Student: What is the starting design, and how does it sit?

Tutor: It is a nanobody against an antibiotic biosynthesis monooxygenase from Roseobacteraceae. Every structure and outcome here is computed, with no experimental measurement.

Target: MHAVTVTFRARPNDATRFLAAIQRNAALSLLREPGCKRFDVCVAPDDPATVFLYELYVDEDAFELHKTTAHFKAFDAETRDWVTEKTVSRFTLTPQAEDVA

Starting nanobody: QVQLVESGGSLVQPGGSLRLSCAASGRTNSIGTTGWFRQAPGKEREFVAAIDWYDDYTNYADSAKGRFTLSRDNTKNTVYLQMNSLKPDDTAVYYCAASRNSVISTDPGKYAYWGQGTQVTVSS

Here is the predicted structure of the unmutated complex.
């Protein structure tokens, strides 16, 4: 599987509405994209403006399709001016014996 | 190792336009983001704009929105900053910067590679 991590930092005054927008995008990604298998939303315990995402896709093409969806584009347009930092990293998820539960 | 070279800085009149270039060479496969910063005399280096090389995500400082536009030429490893409707307040040394991964940030400390700067002067 193709794993993507994203760390956002938002303006402090926009943190609450930014998190709400991320949660909507995460829910719609899981609901509407067969290729999106996981979309975890995490907030730094001492900084509500810092949000970490762990996303799993069936392959890299599924991640590219995710970026073309209406819900992703709406999220991106709504939040673009609230973001002061975005970091994206890409990984291949390796199989593990314990993961087969 | 990555080298960045800015060009295009010049003297222009208020209302004029300039196009700055940031050409990257060396291990350019490690570049994920190119950013532009500027520093006026007696001021701190401030964020102008940045573009992610993978998905074209762009971020502009409020002072640049509507007047400045980023673009890339993938075949030349070059990022351009088109500056329109220039004002005297835009006078500064403009620096190109690059990060190793897809990092878009207004913090200059997040960028690993820097050019030498190009002077932009806007005066009548």

Numbering runs sequentially along each chain, without an antibody scheme. The binder's CDR3 lies along a target strand, with S102, I104 and T106 making backbone hydrogen bonds to V88, K86 and T84. Binder S105 and K110 engage target E85. CDR2 reaches target R80, V83, K86 and R90, while framework D62 and K65 form salt bridges with target R11 and D81.

Student: What does S99V do in the binder's CDR3?

Tutor: It is disfavored by the calculation. S99 has no consistent contact with the target, yet the valine variant cannot be placed reliably. Contacts don't explain this; perhaps the loop's shape is disturbed.

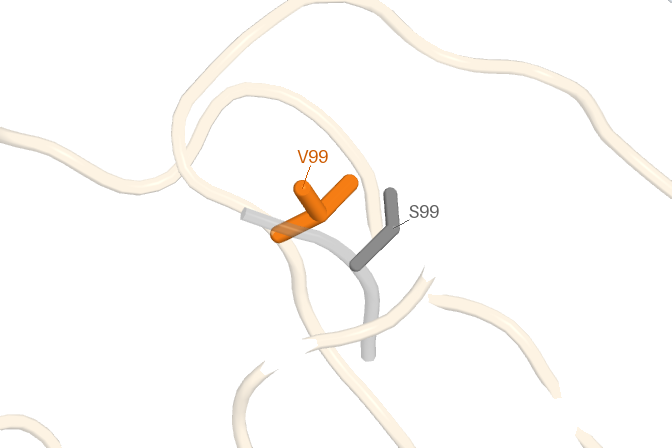
S99V, with no target residue near enough to draw; close-ups show old side chains in gray, new ones in orange and target residues in blue. Dashes in these pictures mark polar contacts in a single prediction; the text counts only contacts that most of the models share.

Student: And D55Y, in CDR2?

Tutor: The prediction hardly moves. D55 only grazes target K67, whereas tyrosine rests against F72, D76 and K86 and hydrogen-bonds to K86. The pose also changes, so these contacts are not simply added to the old interface.

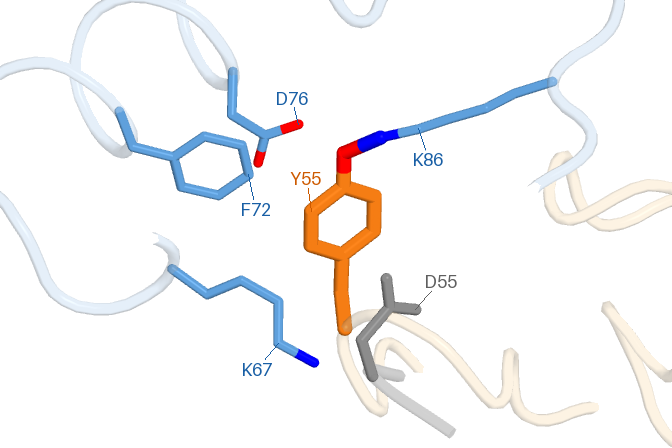
D55Y with target K67, F72, D76 and K86.

Student: What about T58V in the same loop?

Tutor: It underperforms in silico. T58 hydrogen-bonds to target R80 through its backbone, which valine could also do, yet the pose becomes uncertain. A fully nonpolar branched side chain may suit this spot poorly.

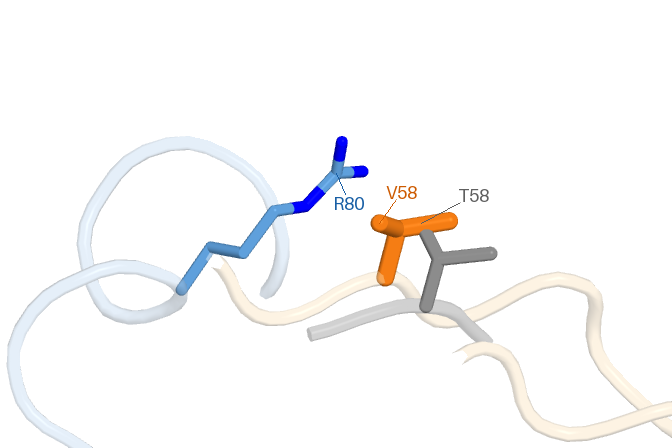
T58V with target R80.

Student: How does S105T fare in CDR3?

Tutor: The modelled interaction gets weaker. S105 sits against target E85 and hydrogen-bonds to it. Threonine keeps a hydroxyl but yields no dependable pose, suggesting little room for its extra methyl.

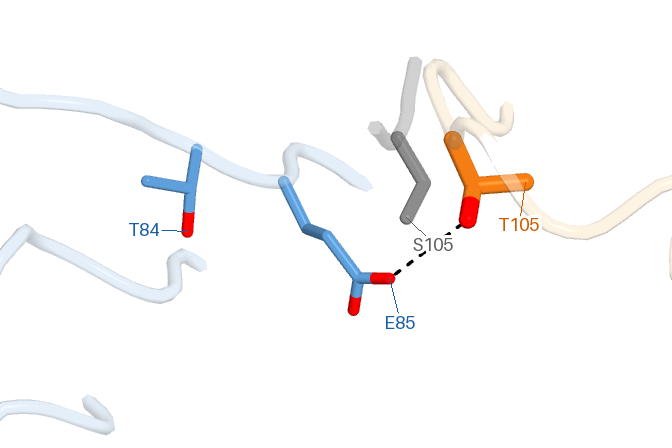
S105T with target T84 and E85.

Student: And T58A+T106D, spanning both loops?

Tutor: They come out about level with the parent. Both keep their backbone bonds, to target R80 and T84 respectively, though binder Y54 loses touch with R90. Neither threonine seems essential, but opposing effects could cancel.

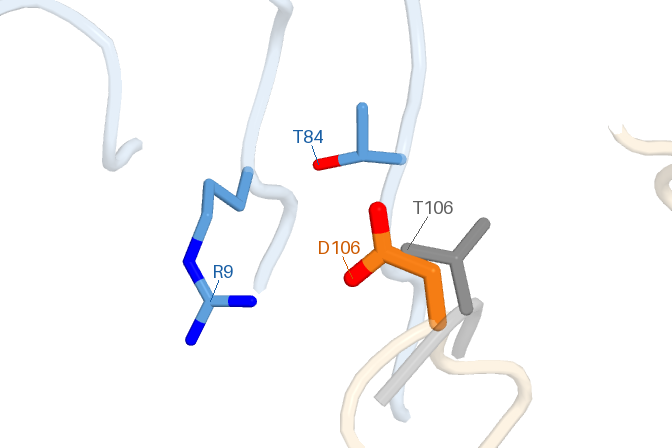
T106D with target R9 and T84.

Student: What happens with T106Y?

Tutor: There is a predicted gain. Tyrosine keeps the backbone bond to target T84 and also leans against that residue, so its broad ring probably adds useful contact surface. This becomes the parent.

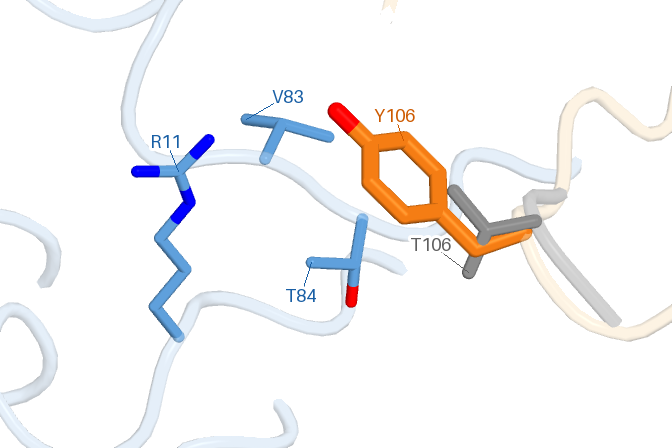
T106Y with target R11, V83 and T84.

Student: And S105I beside it?

Tutor: It brings a large predicted loss, with no trustworthy pose. Isoleucine cannot replace serine's hydrogen bond to target E85. Like threonine, it branches at the beta carbon, next to the backbone, so this site seems to need something small and polar.

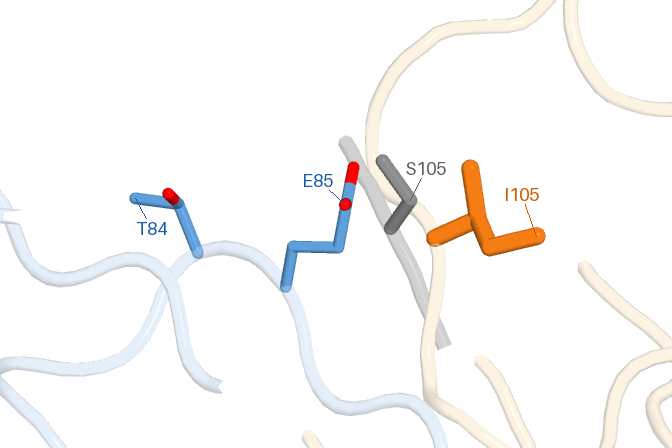
S105I laid onto the earlier design's pose, with target T84 and E85.

Student: What does Y54L+Y57P do to CDR2?

Tutor: The calculation strongly disfavors it. In the parent, Y54 hydrogen-bonds to target E60 and E64 and touches R90, while Y57 lies against K86. The variant has no clear placement. Both rings go and proline restricts the backbone, but this step cannot separate the causes.

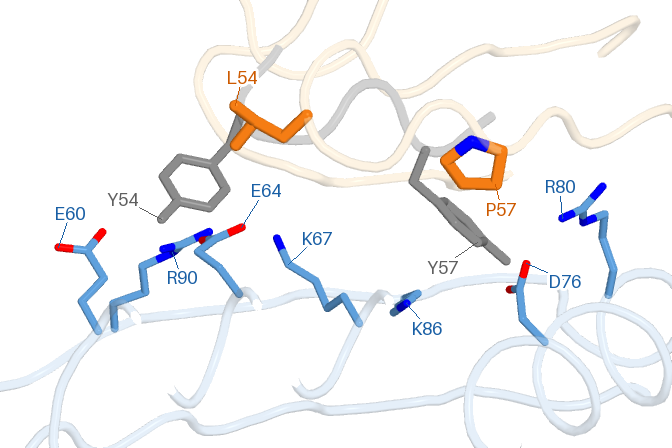
Y54L+Y57P with target E60, E64, K67, D76, R80, K86 and R90.

Student: How about S102V in CDR3?

Tutor: The modelled interaction gets much weaker. S102 nestles against target V88, and their backbones hydrogen-bond. Valine might seem a natural neighbor for V88, but no reliable pose emerges; its branch may crowd the pairing.

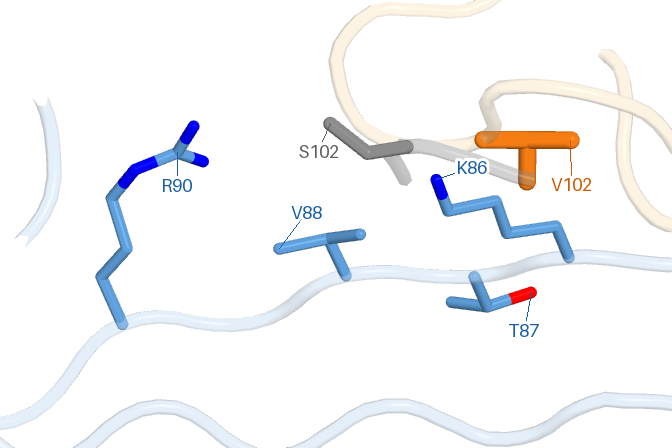
S102V with target K86, T87, V88 and R90.

Student: What does Y54Q do by itself?

Tutor: It makes little predicted difference. Glutamine gives up tyrosine's bonds to target E60 and E64 and hydrogen-bonds to R90 instead. The ring appears dispensable.

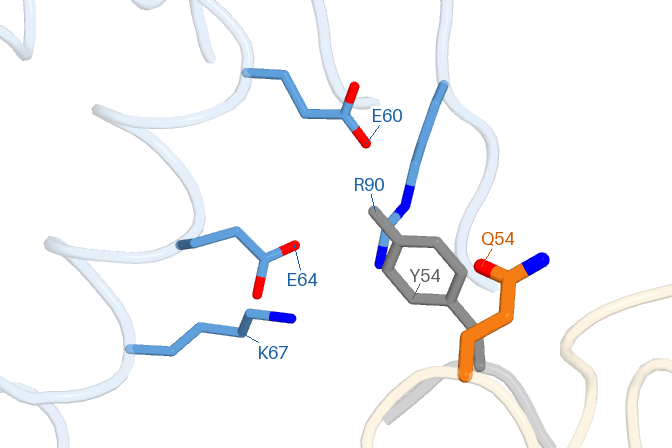
Y54Q with target E60, E64, K67 and R90.

Student: And Y54T?

Tutor: It roughly matches the parent in silico, although threonine makes no lasting target contact. Position 54 therefore seems to contribute little. That points toward Y57P in the earlier pair, though leucine is not tested alone.

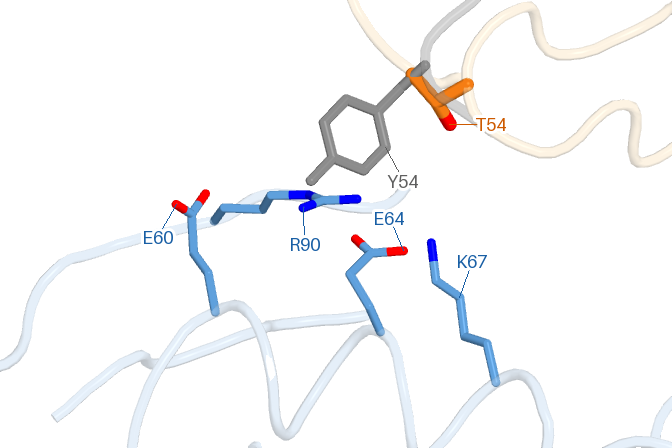
Y54T with target E60, E64, K67 and R90.

Student: What comes of S102I?

Tutor: It underperforms by a wide margin in silico. Serine's pairing with target V88 gives way to an uncertain pose, as with valine. Both replacements are hydrophobic and beta-branched, and either property could be responsible.

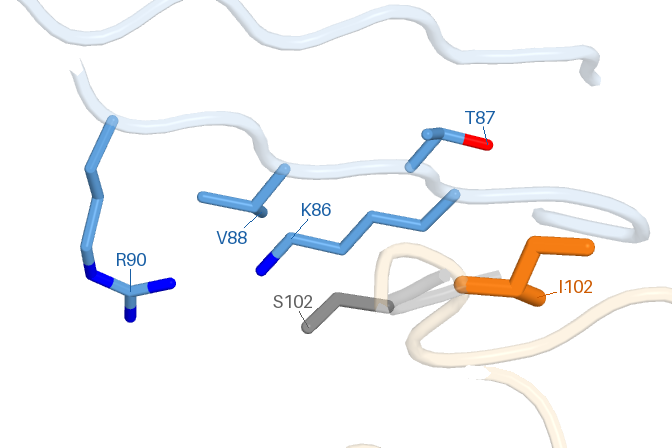
S102I with target K86, T87, V88 and R90.

Student: And N59Q+S102E, in CDR2 and CDR3?

Tutor: The pair is favored by the calculation and is carried forward. Q59 keeps asparagine's bond to the target V83 backbone and also reaches R80, touching it and bonding to its backbone. E102 preserves the V88 contacts and adds a salt bridge to R90, so a longer side chain can fit here. This step alone cannot divide the credit.

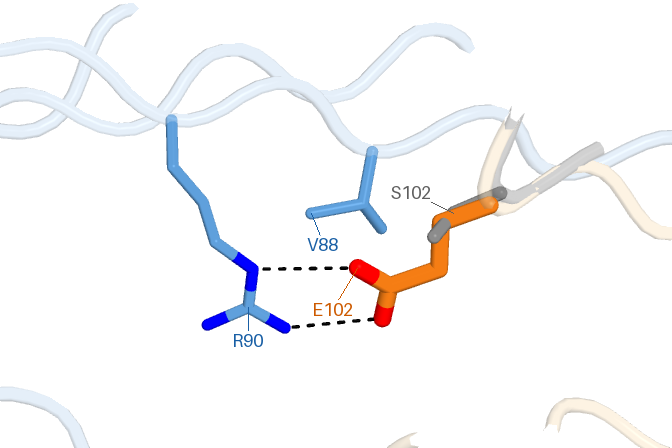
S102E with target V88 and R90.

Student: What about I104V, within CDR3?

Tutor: It gives a large predicted gain and makes the new parent. The backbone bond to target K86 is unchanged. Elsewhere, binder D55 gains a salt bridge to R90, and binder V103 now touches E85. Removing one carbon may let the loops settle more snugly.

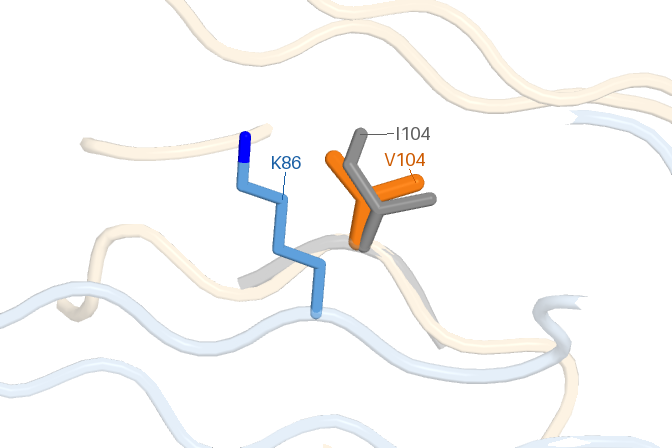
I104V with target K86.

Student: How does Q59N+V103R turn out?

Tutor: It is heavily disfavored by the calculation. In the parent, Q59 bonds to the backbones of target R80 and V83, and V103 rests on E85 and T87. The variant cannot be placed with confidence. Arginine may be too bulky, but either substitution could contribute.

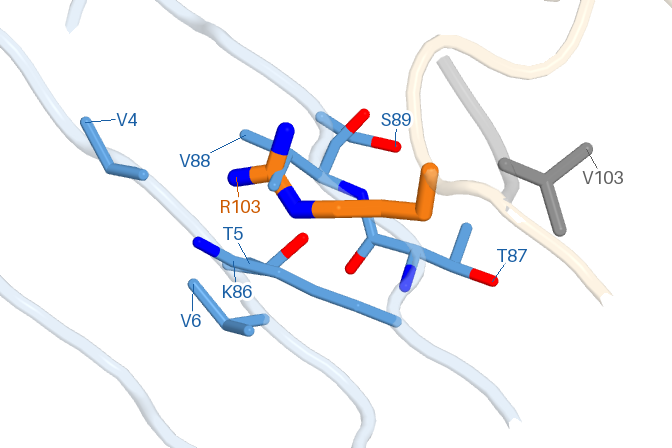
V103R laid onto the earlier design's pose, with target V4, T5, V6, K86, T87, V88 and S89.

Student: And Q59N alone?

Tutor: The modelled interaction is about unchanged, so the parent keeps Q59. Asparagine retains the bond to target V83 and loses the one to R80. This implicates V103R in the previous loss, and suggests that S102E supplied most of its pair's gain.

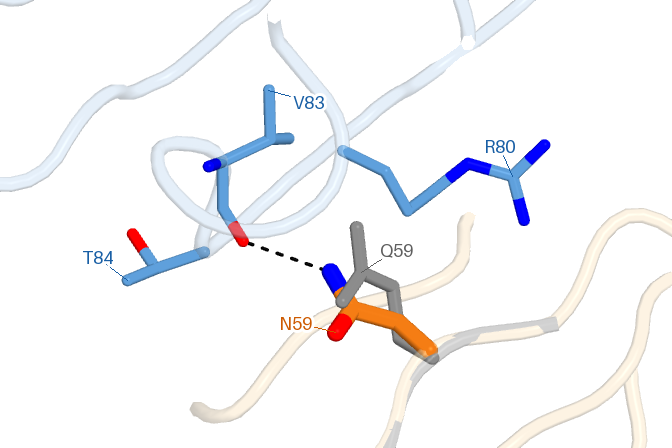
Q59N with target R80, V83 and T84.

Student: What does V104F do?

Tutor: The predicted loss is large. Phenylalanine keeps the backbone bond to target K86 and presses against V83, T84, E85 and K86. However, binder D55 loses its R90 salt bridge and its contact with K67, while also moving away from like-charged E64. The ring probably displaces CDR2, outweighing its own added contacts.

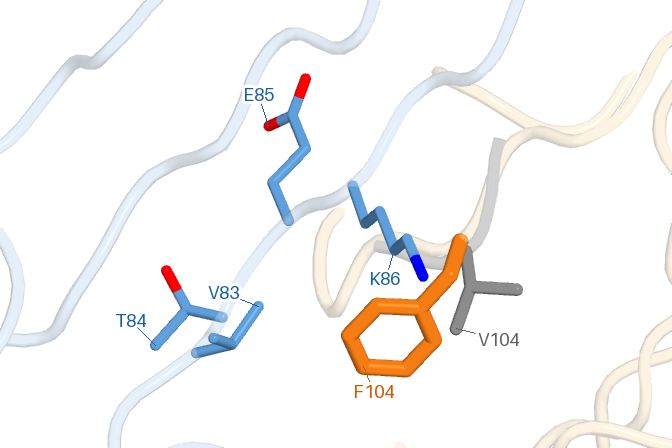
V104F with target V83, T84, E85 and K86.

Student: Which design comes out best overall?

Tutor: The one carrying N59Q+S102E+I104V+T106Y. It far outperforms the start in silico, with a confidently modelled interface in which Y106 also hydrogen-bonds to target R11.

Final nanobody: QVQLVESGGSLVQPGGSLRLSCAASGRTNSIGTTGWFRQAPGKEREFVAAIDWYDDYTQYADSAKGRFTLSRDNTKNTVYLQMNSLKPDDTAVYYCAASRNEVVSYDPGKYAYWGQGTQVTVSS

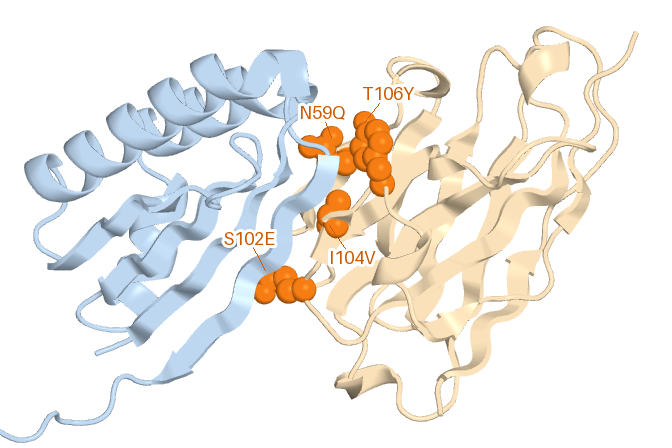
The final complex, with the target pale blue, the binder pale orange and side chains that differ from the start as orange spheres.

Student: So what does this target want from a binder?

Tutor: The predictions favor a CDR3 whose positions 102, 104 and 106 pair with the backbone of target V88, K86 and T84. They prefer glutamate at 102, within reach of R90, compact valines at 103 and 104, serine at 105 facing E85, and tyrosine at 106.

In CDR2, the favored design keeps Y57 against target R80 and K86, T58 bonded to R80, and an amide at 59 for V83; position 54 is tolerant. Binder D55 forms salt bridges with K67 and R90. The bridges from binder D62, K65 and K110 persist, though no step tests them.

The calculations argue against beta-branched side chains at 102 and 105, phenylalanine at 104, valine at 58 or 99, and probably arginine at 103 and proline at 57. Extra contacts seem to help only when they leave both loops well seated.